Reading a nanobody interface on a DUF4440 domain-containing protein

The surface covered here is mixed: an exposed tryptophan, a small greasy patch beside a histidine, and several acidic side chains close by. It belongs to a DUF4440 domain-containing protein from Alphaproteobacteria, and the binder is a nanobody. Structures and changes in binding alike are computed predictions; no measurement has confirmed them.

Target sequence: MGFQDDLTAAATEELDRAMSLGWAQLSKHTPWGDTFEGFTPEGREVCFERAYMWEGGSGGDIRVEVSVYEPRAFEDGVRLTRMITKDGSDG
Starting nanobody: QVQLVESGGGSVQAGGSLRLSCAASGSTSSIFILGWFRQAPGKEREGVAALFVATGTTYYADSVKGRFTVSLDNAKNTVYLQMNSLKPEDTALYYCAASIRGVGRGGGLFPTRYWGQGTQVTVSA

Computed backbone of the complex, before any changes:
């Protein structure tokens, strides 16, 4: 697996994890985010940044961004973005 | 472990300014986000401002955008909230919050947030 593909796989996993919470849960923590150190599928040590941002104003859609990068190399990392729309449902 | 100590709260007339400070100690090099929350009587705690340490990116609640500025002094491990053009609806207990980078794949979906004890801001008409 190439370097960029490896980082992308890690970012996708963390993005999917965040998206699974749904709008209601994410809205309670927006604007905020998290970061942590972890490993890619090929064992590469990386940093993750995951941000939750209002898209178009508070209470609207939420943009979720996940960045995966080697320490001190943020600019060479991978960033994925997904939107979660307000549907008001918790299940 | 991170400890957070707020200061700078007080009473001010509408239109005035205050600057809140939050001194961080402990594992401060692992802090990846610093920010401010507030809770008014009878309301849920809400996010006010956040700053990602590594990238310098800032975020604000719509109700304070353009009036409040979050900033970080890395040398002092201190985050500030400059509050200008204060309104009575800004009256609340303001909490400093920080999260540290974890270890291990996936982390938590919401990382542990370390909280200060809060500092009261009261804005009179």
């Amino acid at each position: 697996m190439g370097f960029q593909d490896d980082l992308t796989a890690a970012a996708t996993e963390e993005l999917d994890r965040a998206m699974s919470l749904g709008w209601a849960q994410l809205s309670k923590h927006t604007p905020w985010g998290d970061t942590f150190e972890g490993f890619t599928p090929e064992g590469r040590e990386v940093c993750f940044e995951r941000a939750y941002m209002w898209e178009g104003g508070s209470g609207g859609d939420i943009r979720v961004e996940v960045s995966v990068y080697e320490p001190r190399a943020f600019e060479d990392g991978v960033r994925l973005t997904r939107m979660i729309t307000k549907d008001g449902s918790d299940g | 472990q991170v400890q957070l100590v707020e200061s700078g709260g007080g009473s001010v007339q509408a239109g005035g300014s205050l600057r809140l400070s939050c001194a961080a100690s402990g594992s401060t090099s692992s802090i990846f986000i610093l920010g401010w929350f507030r809770q008014a009587p009878g309301k849920e705690r809400e996010g006010v401002a956040a700053l990602f340490v590594a990238t310098g990116t800032t975020y604000y609640a719509d109700s304070v955008k353009g009036r409040f500025t979050v900033s970080l002094d890395n040398a002092k491990n201190t985050v500030y909230l400059q509050m200008n053009s204060l309104k009575p609806e800004d009256t609340a207990l303001y909490y400093c919050a920080a999260s540290i980078r974890g270890v291990g794949r996936g982390g938590g979906l919401f990382p542990t947030r370390y909280w200060g004890q809060g500092t009261q801001v009261t804005v009179s008409a």

Residues are numbered sequentially along each chain as shown. In the starting model, the binder's CDR1 and CDR2 loops meet the target around Trp32, Glu49, Ala51 and Met53. Its long CDR3 loop runs past target Glu37 and Phe39 to a pocket lined by Leu21, Leu26, His29 and Tyr52. Each candidate below mutates the parent sequence, meaning the best design so far, which at first is the starting nanobody.

Q: The first candidate carries Ala54Val in CDR2 and Leu109Pro in CDR3. Binder Ala54 only grazes target Glu49 and Tyr69, while binder Leu109 rests against target Leu21. What happens to the ranking?

A: It stays about level, so the parent sequence is kept. Val54 now packs against target Tyr69, and Pro109 still meets Leu21. One modest extra apolar contact is probably too little to shift the prediction.

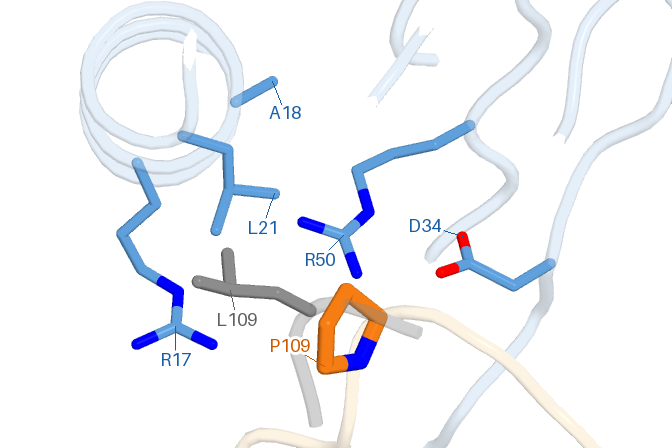
Leu109Pro in close-up, with the old side chain in gray, the new one in orange and target residues including Leu21 and Asp34 in blue. Throughout, dashed lines are the polar contacts of just the one model drawn; a bond that most other predictions lack is treated as absent in the text.

Q: Next come Arg101Ser and Gly106Gln, both in CDR3. Binder Arg101 lies against target Glu37; binder Gly106 has no steady contact. Does the candidate move?

A: Hardly: it ranks even with the parent sequence, which stands. Ser101 makes only a faint contact with target Thr35, and Gln106 finds no steady partner. Elsewhere, binder Phe110 and Pro111 pick up target Gln25 and Gly33, while binder Asp62 leaves target Gly57. Small gains and losses may simply offset each other.

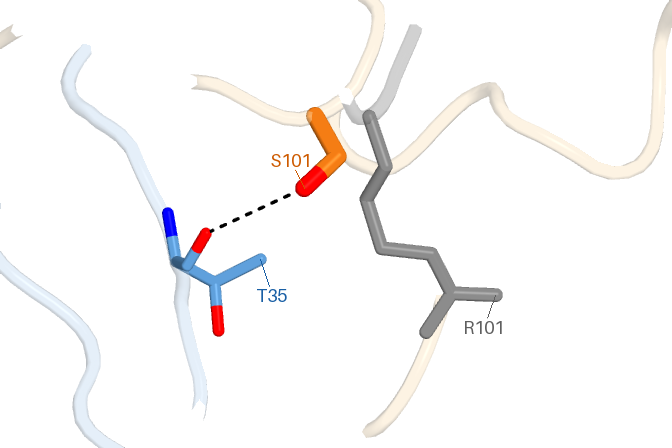
Arg101Ser near target Thr35, with the old binder laid onto the new pose.

Q: Two CDR2 aromatics change together: Phe52Arg and Tyr59Phe. Binder Phe52 packs on target Glu49 and Ala51, and binder Tyr59 on target Met53. How does this pair fare?

A: Predicted affinity falls, and the parent sequence stays. The model does not place the new side chains reliably, so their contacts cannot be read. A likely factor is that arginine gives up the apolar, aromatic character of Phe52, though the pair leaves Tyr59Phe's share unknown.

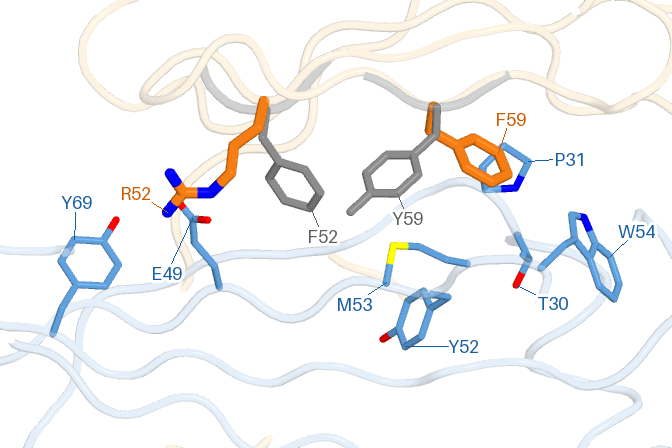
Phe52Arg and Tyr59Phe near target Glu49, Met53 and Tyr69, with the variant laid onto the earlier design's pose.

Q: In CDR3, Gly102Arg is joined by Arg113Phe. Binder Gly102 brushes target Thr35, Phe36 and Glu37; binder Arg113 hydrogen-bonds to target His29 and packs on target Trp32. Where does the candidate land?

A: It ranks about equal, and nothing is carried forward. Arg102 forms a salt bridge with target Asp34 and a backbone-to-backbone hydrogen bond with Glu37, but sits near the like charge of target Arg50. Phe113 keeps Trp32 and loses the bond to His29. The new ionic contact may be paying for the lost polar one.

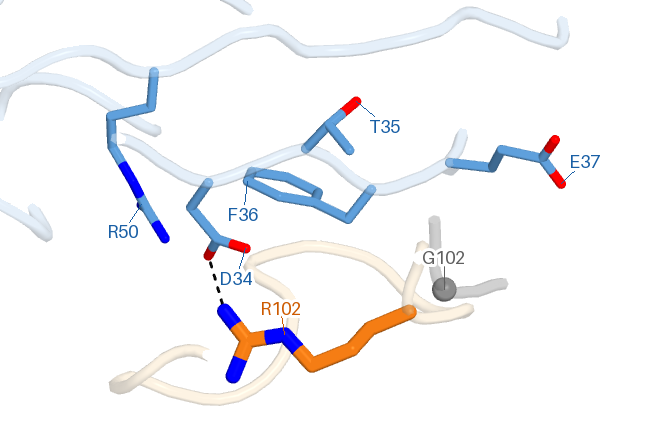
Gly102Arg beside target Asp34, Glu37 and Arg50.

Q: What follows from Val103Thr and Phe110Tyr, again in CDR3? Binder Val103 barely reaches target Glu37, while binder Phe110 packs on target Leu21, Leu26, His29 and Tyr52.

A: No clear change in rank follows, so the parent sequence remains. Thr103 has no steady contact, and Tyr110 keeps only a light touch on His29. The contacts do not explain this: so much lost packing might have been expected to cost more.

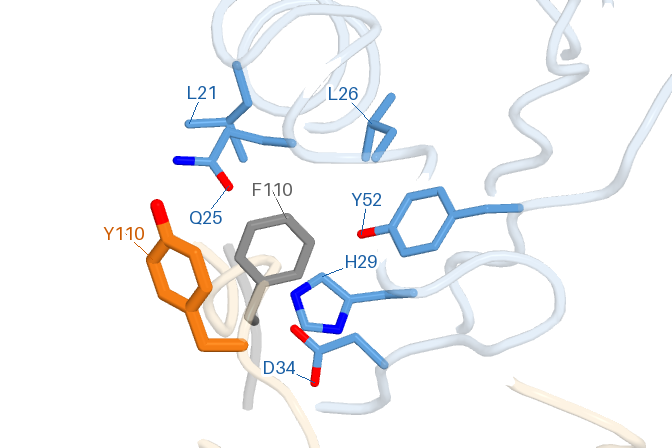
Phe110Tyr in the pocket formed by target Leu21, Leu26, His29 and Tyr52.

Q: Ile33Glu in CDR1 is paired with Arg101Lys in CDR3. Binder Ile33 packs on target Trp32 and Gly33, and binder Arg101 on target Glu37. Which way does the prediction go?

A: The candidate ranks worse, and the parent sequence is retained. Neither new residue is positioned with confidence. Placing a charged glutamate where an apolar side chain met tryptophan is a plausible cause; Arg101Lys at least preserves the positive charge, but its effect is not isolated.

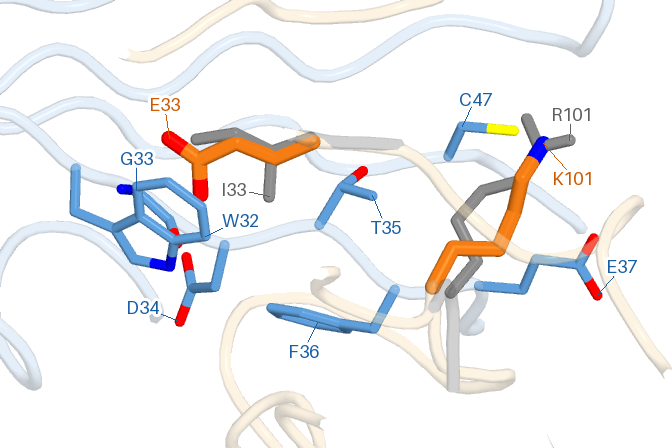
Arg101Lys and Ile33Glu near target Trp32, Gly33 and Glu37, with the variant laid onto the earlier design's pose.

Q: Gly102Arg returns, this time with Phe110Trp. Binder Gly102 still only grazes target Thr35, Phe36 and Glu37, and binder Phe110 fills the pocket of Leu21, Leu26, His29 and Tyr52. What does the combination do?

A: Predicted affinity rises by a large margin, and both mutations enter the parent sequence. Trp110 keeps all four pocket contacts and adds a hydrogen bond to target His29; Arg102 forms a salt bridge with Asp34, again near Arg50. Binder Thr57 also gains a hydrogen bond to target Arg79, while binder Arg105 loses its salt bridge with Glu13. A larger aromatic ring that can also hydrogen-bond probably suits this pocket, but the two mutations' shares cannot be separated.

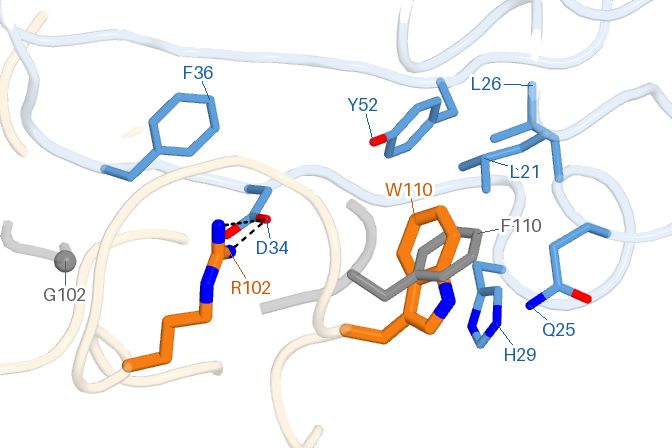
Phe110Trp and Gly102Arg near target Leu21, His29, Asp34 and Tyr52.

Q: Now Ile33Val in CDR1 and Trp110Arg in CDR3 are tried. Binder Ile33 packs on target Trp32, and binder Trp110 holds the pocket and its bond to His29. How does the candidate compare?

A: It ranks far worse, leaving the parent sequence unchanged. The model gives no dependable placement for either new side chain. Replacing a large aromatic with a charged residue in a largely apolar pocket is the likelier problem, since Ile33Val is a mild trim, but the pair does not prove it.

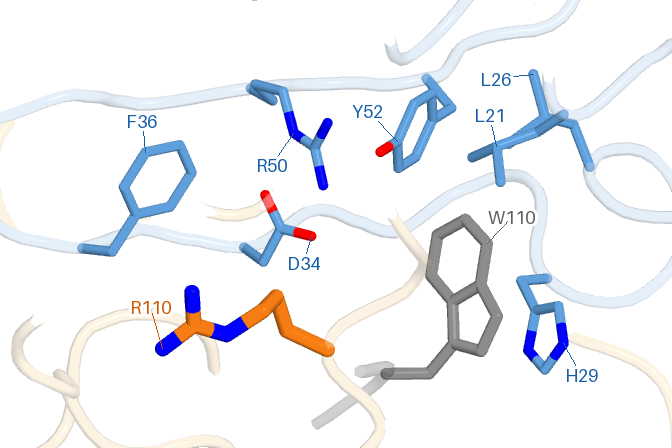
Trp110Arg near target Leu21, Leu26, His29 and Tyr52.

Q: Thr57Lys in CDR2 accompanies Trp110Ala in CDR3. Binder Thr57 hydrogen-bonds to target Arg79, and binder Trp110 occupies the same pocket as before. Can the candidate hold its rank?

A: It drops far down, and the parent sequence stays. The binder shifts on the target. Lys57 gains a salt bridge with target Glu65, but Ala110 has no steady contact, and binder Phe37 and Tyr59 lose target Pro31 and Glu65. Alanine is probably too small to fill the space tryptophan held, and one new ionic contact does not make up the difference.

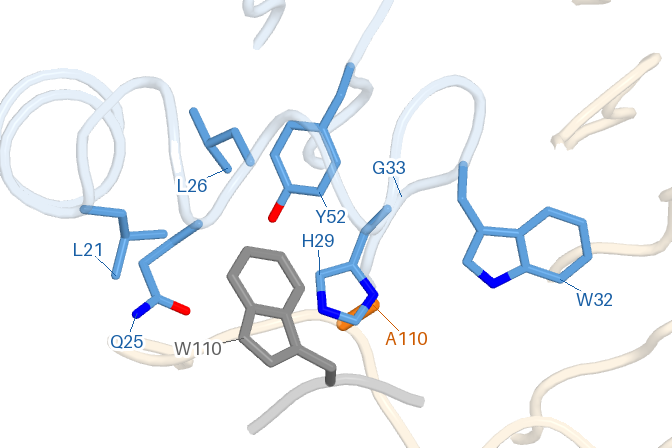
Trp110Ala near target Leu21, Leu26, His29 and Tyr52.

Q: Two acids enter CDR3: Ser99Asp and Arg105Asp. Binder Ser99 hydrogen-bonds to target Trp32, while binder Arg105 packs on target Gly38 and Phe39. What is the result?

A: Predicted affinity falls sharply; the parent sequence is unaltered. The new contacts cannot be read with confidence. Added negative charge facing a target surface that already carries Asp34 and Glu37 is a reasonable suspect, though which aspartate matters more is unknown.

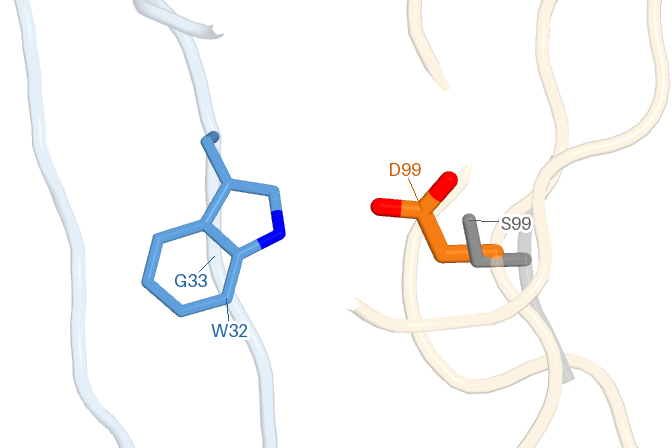
Ser99Asp near target Trp32 and Gly33.

Q: Leu34Met in CDR1 is combined with Leu109Pro in CDR3. Binder Leu34 makes slight contact with target Trp32, and binder Leu109 with target Asp34. Is there any difference?

A: There is: the candidate ranks better, and Met34 and Pro109 join the parent sequence. Yet both new residues make the same faint contacts as the old ones, so the interface does not explain the gain. Leu109Pro ranked level earlier, with a different partner and parent.

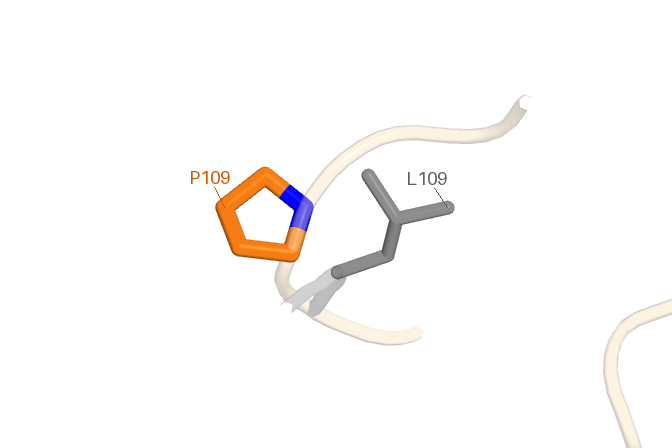
Leu109Pro in close-up, where no target residue lies near enough to be drawn.

Q: CDR2 changes again, with Phe52Tyr and Tyr59Val. Binder Phe52 packs on target Gly33, Glu49 and Ala51; binder Tyr59 packs on target Ala51, Met53 and Glu65 and hydrogen-bonds to Glu65. How does the candidate rank?

A: Far worse, so the parent sequence carries on. The model is unsure of both new side chains. Valine is smaller than tyrosine and its side chain cannot hydrogen-bond to Glu65, which may account for part of the loss.

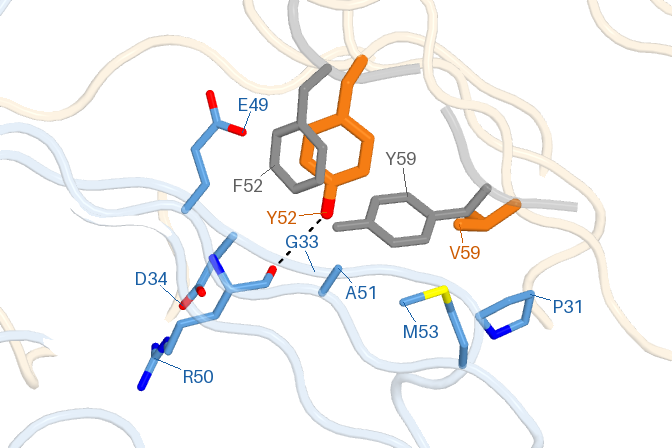
Phe52Tyr and Tyr59Val near target Gly33, Glu49, Ala51 and Met53.

Q: Ala54Val reappears, now with Arg101Lys. Binder Ala54 grazes target Glu49 and Tyr69; binder Arg101 packs on target Thr35 and forms a salt bridge with target Glu37. Does the exchange pay?

A: The candidate ranks better, and Val54 and Lys101 are carried forward. Val54 packs on Tyr69, while Lys101 keeps Thr35 but no longer shows the salt bridge. Valine's extra apolar surface may help, although the same contact brought no gain in the first pairing, so the credit stays open.

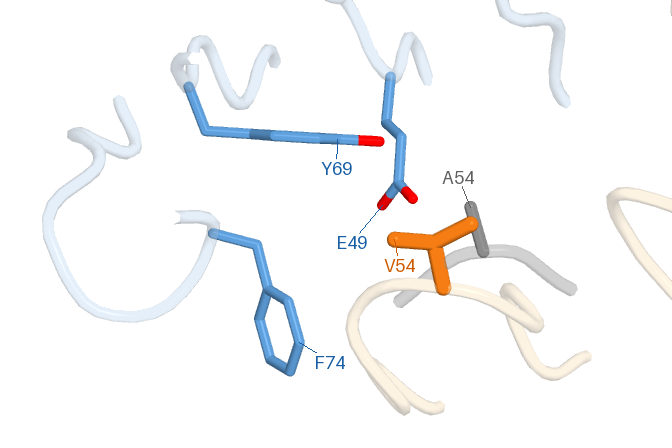
Ala54Val near target Glu49, Tyr69 and Phe74.

Q: Phe52Tyr is tested with a new partner, Gly106Asp in CDR3. Binder Phe52 packs on target Gly33, Glu49 and Ala51, and binder Gly106 barely meets target Phe36. What does the prediction say?

A: Predicted affinity falls by a wide margin, and the parent sequence holds. Tyr52 hydrogen-bonds to the backbone of target Trp32 and keeps Glu49 and Ala51, but loses Gly33; Asp106 has no steady contact. Binder Tyr59 also gives up Ala51 and its hydrogen bond to Glu65. Those losses may outweigh the polar contact gained.

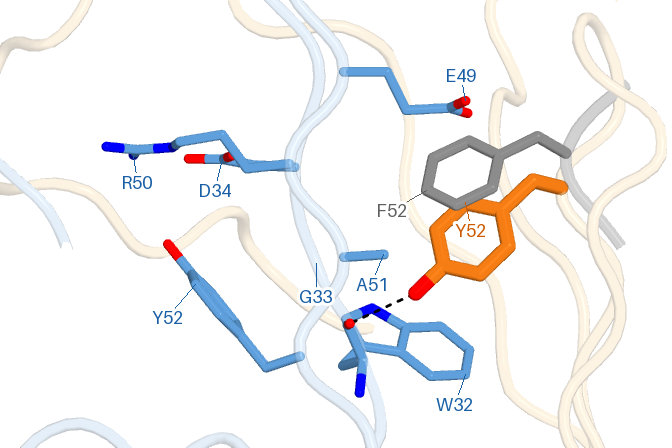
Phe52Tyr near target Trp32, Gly33, Glu49 and Ala51.

Q: What if CDR3 takes Gly106Arg and Arg113Tyr? Binder Gly106 touches target Phe36 lightly; binder Arg113 hydrogen-bonds to the backbone of target Pro31 and packs on target Trp32.

A: The candidate ranks far worse, and the parent sequence is kept. Arg106 finds no steady contact, whereas Tyr113 packs on His29 and Trp32 and hydrogen-bonds to His29. Those contacts look respectable, so they do not explain the size of the drop.

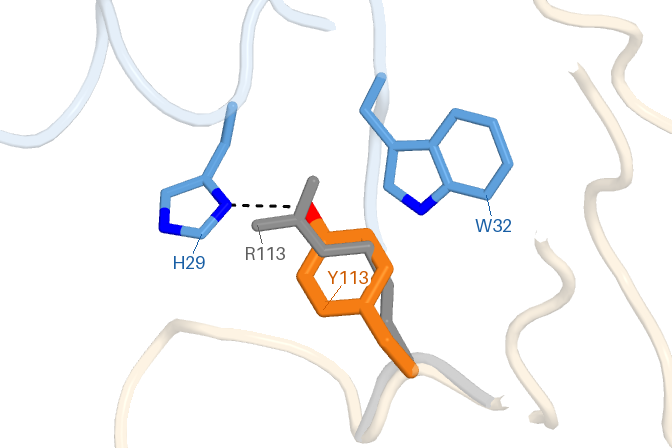
Arg113Tyr near target His29 and Trp32, with the old binder laid onto the new pose.

Q: Ile33Tyr in CDR1 goes with Arg113Phe in CDR3. Binder Ile33 packs on target Trp32, and binder Arg113 holds the backbone of Pro31 as well as Trp32. Where does this leave the ranking?

A: Well below the parent sequence, which remains in place. Neither replacement has a trustworthy position. Tyrosine is bulkier and more polar than isoleucine, which may suit this spot poorly, but Arg113Phe also removes a hydrogen bond.

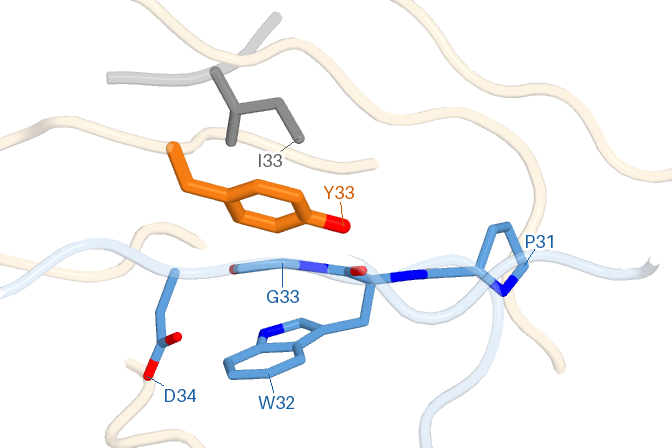
Ile33Tyr near target Pro31, Trp32 and Gly33.

Q: Ile33Phe and Phe52Met alter CDR1 and CDR2 together. Binder Ile33 packs on target Trp32, and binder Phe52 on target Gly33, Glu49 and Ala51. How do they do?

A: Predicted affinity falls steeply, and the parent sequence persists. The new contacts remain unresolved. Both replacements are apolar, so polarity is not the issue; a poorer fit of size and shape is a cautious guess.

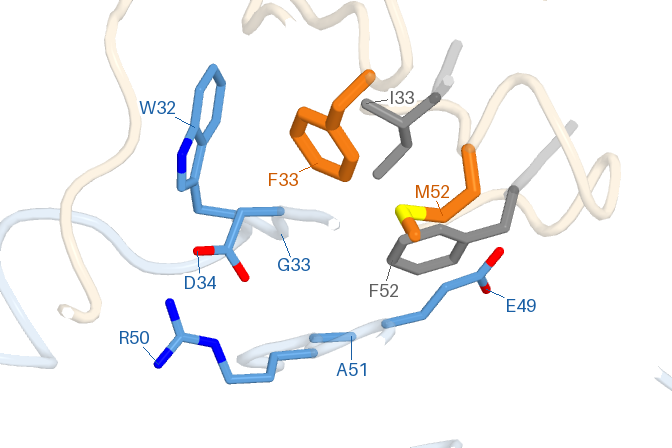
Phe52Met and Ile33Phe near target Trp32, Gly33, Glu49 and Ala51.

Q: Histidine is placed at two sites, Phe52His in CDR2 and Trp110His in CDR3. Binder Phe52 makes the contacts just described; binder Trp110 packs on target Leu21, His29 and Tyr52 and hydrogen-bonds to His29. Does the candidate keep up?

A: No, it ranks far worse, and the parent sequence stays. The model offers no firm placement for either histidine. Histidine is smaller and more polar than the aromatics it replaces, which likely weakens packing at one or both sites.

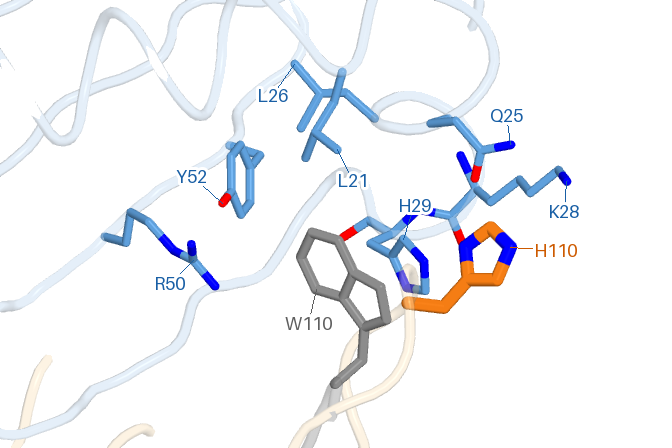
Trp110His near target Leu21, His29 and Tyr52, with the variant laid onto the earlier design's pose.

The best design overall is therefore the parent sequence that took up Ala54Val and Arg101Lys. It also carries Leu34Met, Gly102Arg, Leu109Pro and Phe110Trp, and it ranks far better than the starting nanobody.

Final nanobody: QVQLVESGGGSVQAGGSLRLSCAASGSTSSIFIMGWFRQAPGKEREGVAALFVVTGTTYYADSVKGRFTVSLDNAKNTVYLQMNSLKPEDTALYYCAASIKRVGRGGGPWPTRYWGQGTQVTVSA

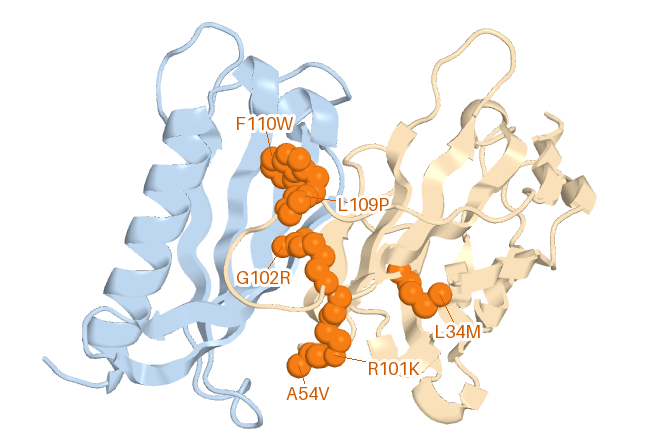
The whole final complex, with the target in pale blue, the binder in pale orange and the side chains that differ from the start as orange spheres.

What, then, do the predictions favor against this target? At binder position 110 they favor a large aromatic, best of all tryptophan, packed on target Leu21, His29 and Tyr52 and hydrogen-bonded to His29; arginine, alanine and histidine there all came in pairs that ranked far worse. At position 102, a positive charge facing target Asp34 looks useful, though its own share is unproven. Position 33 appears to want isoleucine against target Trp32, and position 52 phenylalanine against Gly33, Glu49 and Ala51. Every replacement tried at either site, even a close relative, ranked lower, but always with a partner. Tyr59 is worth keeping for its contacts with Ala51, Met53 and Glu65, although it was changed only alongside Phe52. Valine at 54 offers apolar contact with Tyr69, with mixed results. The benefit of lysine at 101, methionine at 34 and proline at 109 has no clear explanation in the contacts. What to avoid is charge or lost bulk in the pocket at 110, an acid at position 33 and, more tentatively, new acids at 99 and 105, close to a target surface that is already negative.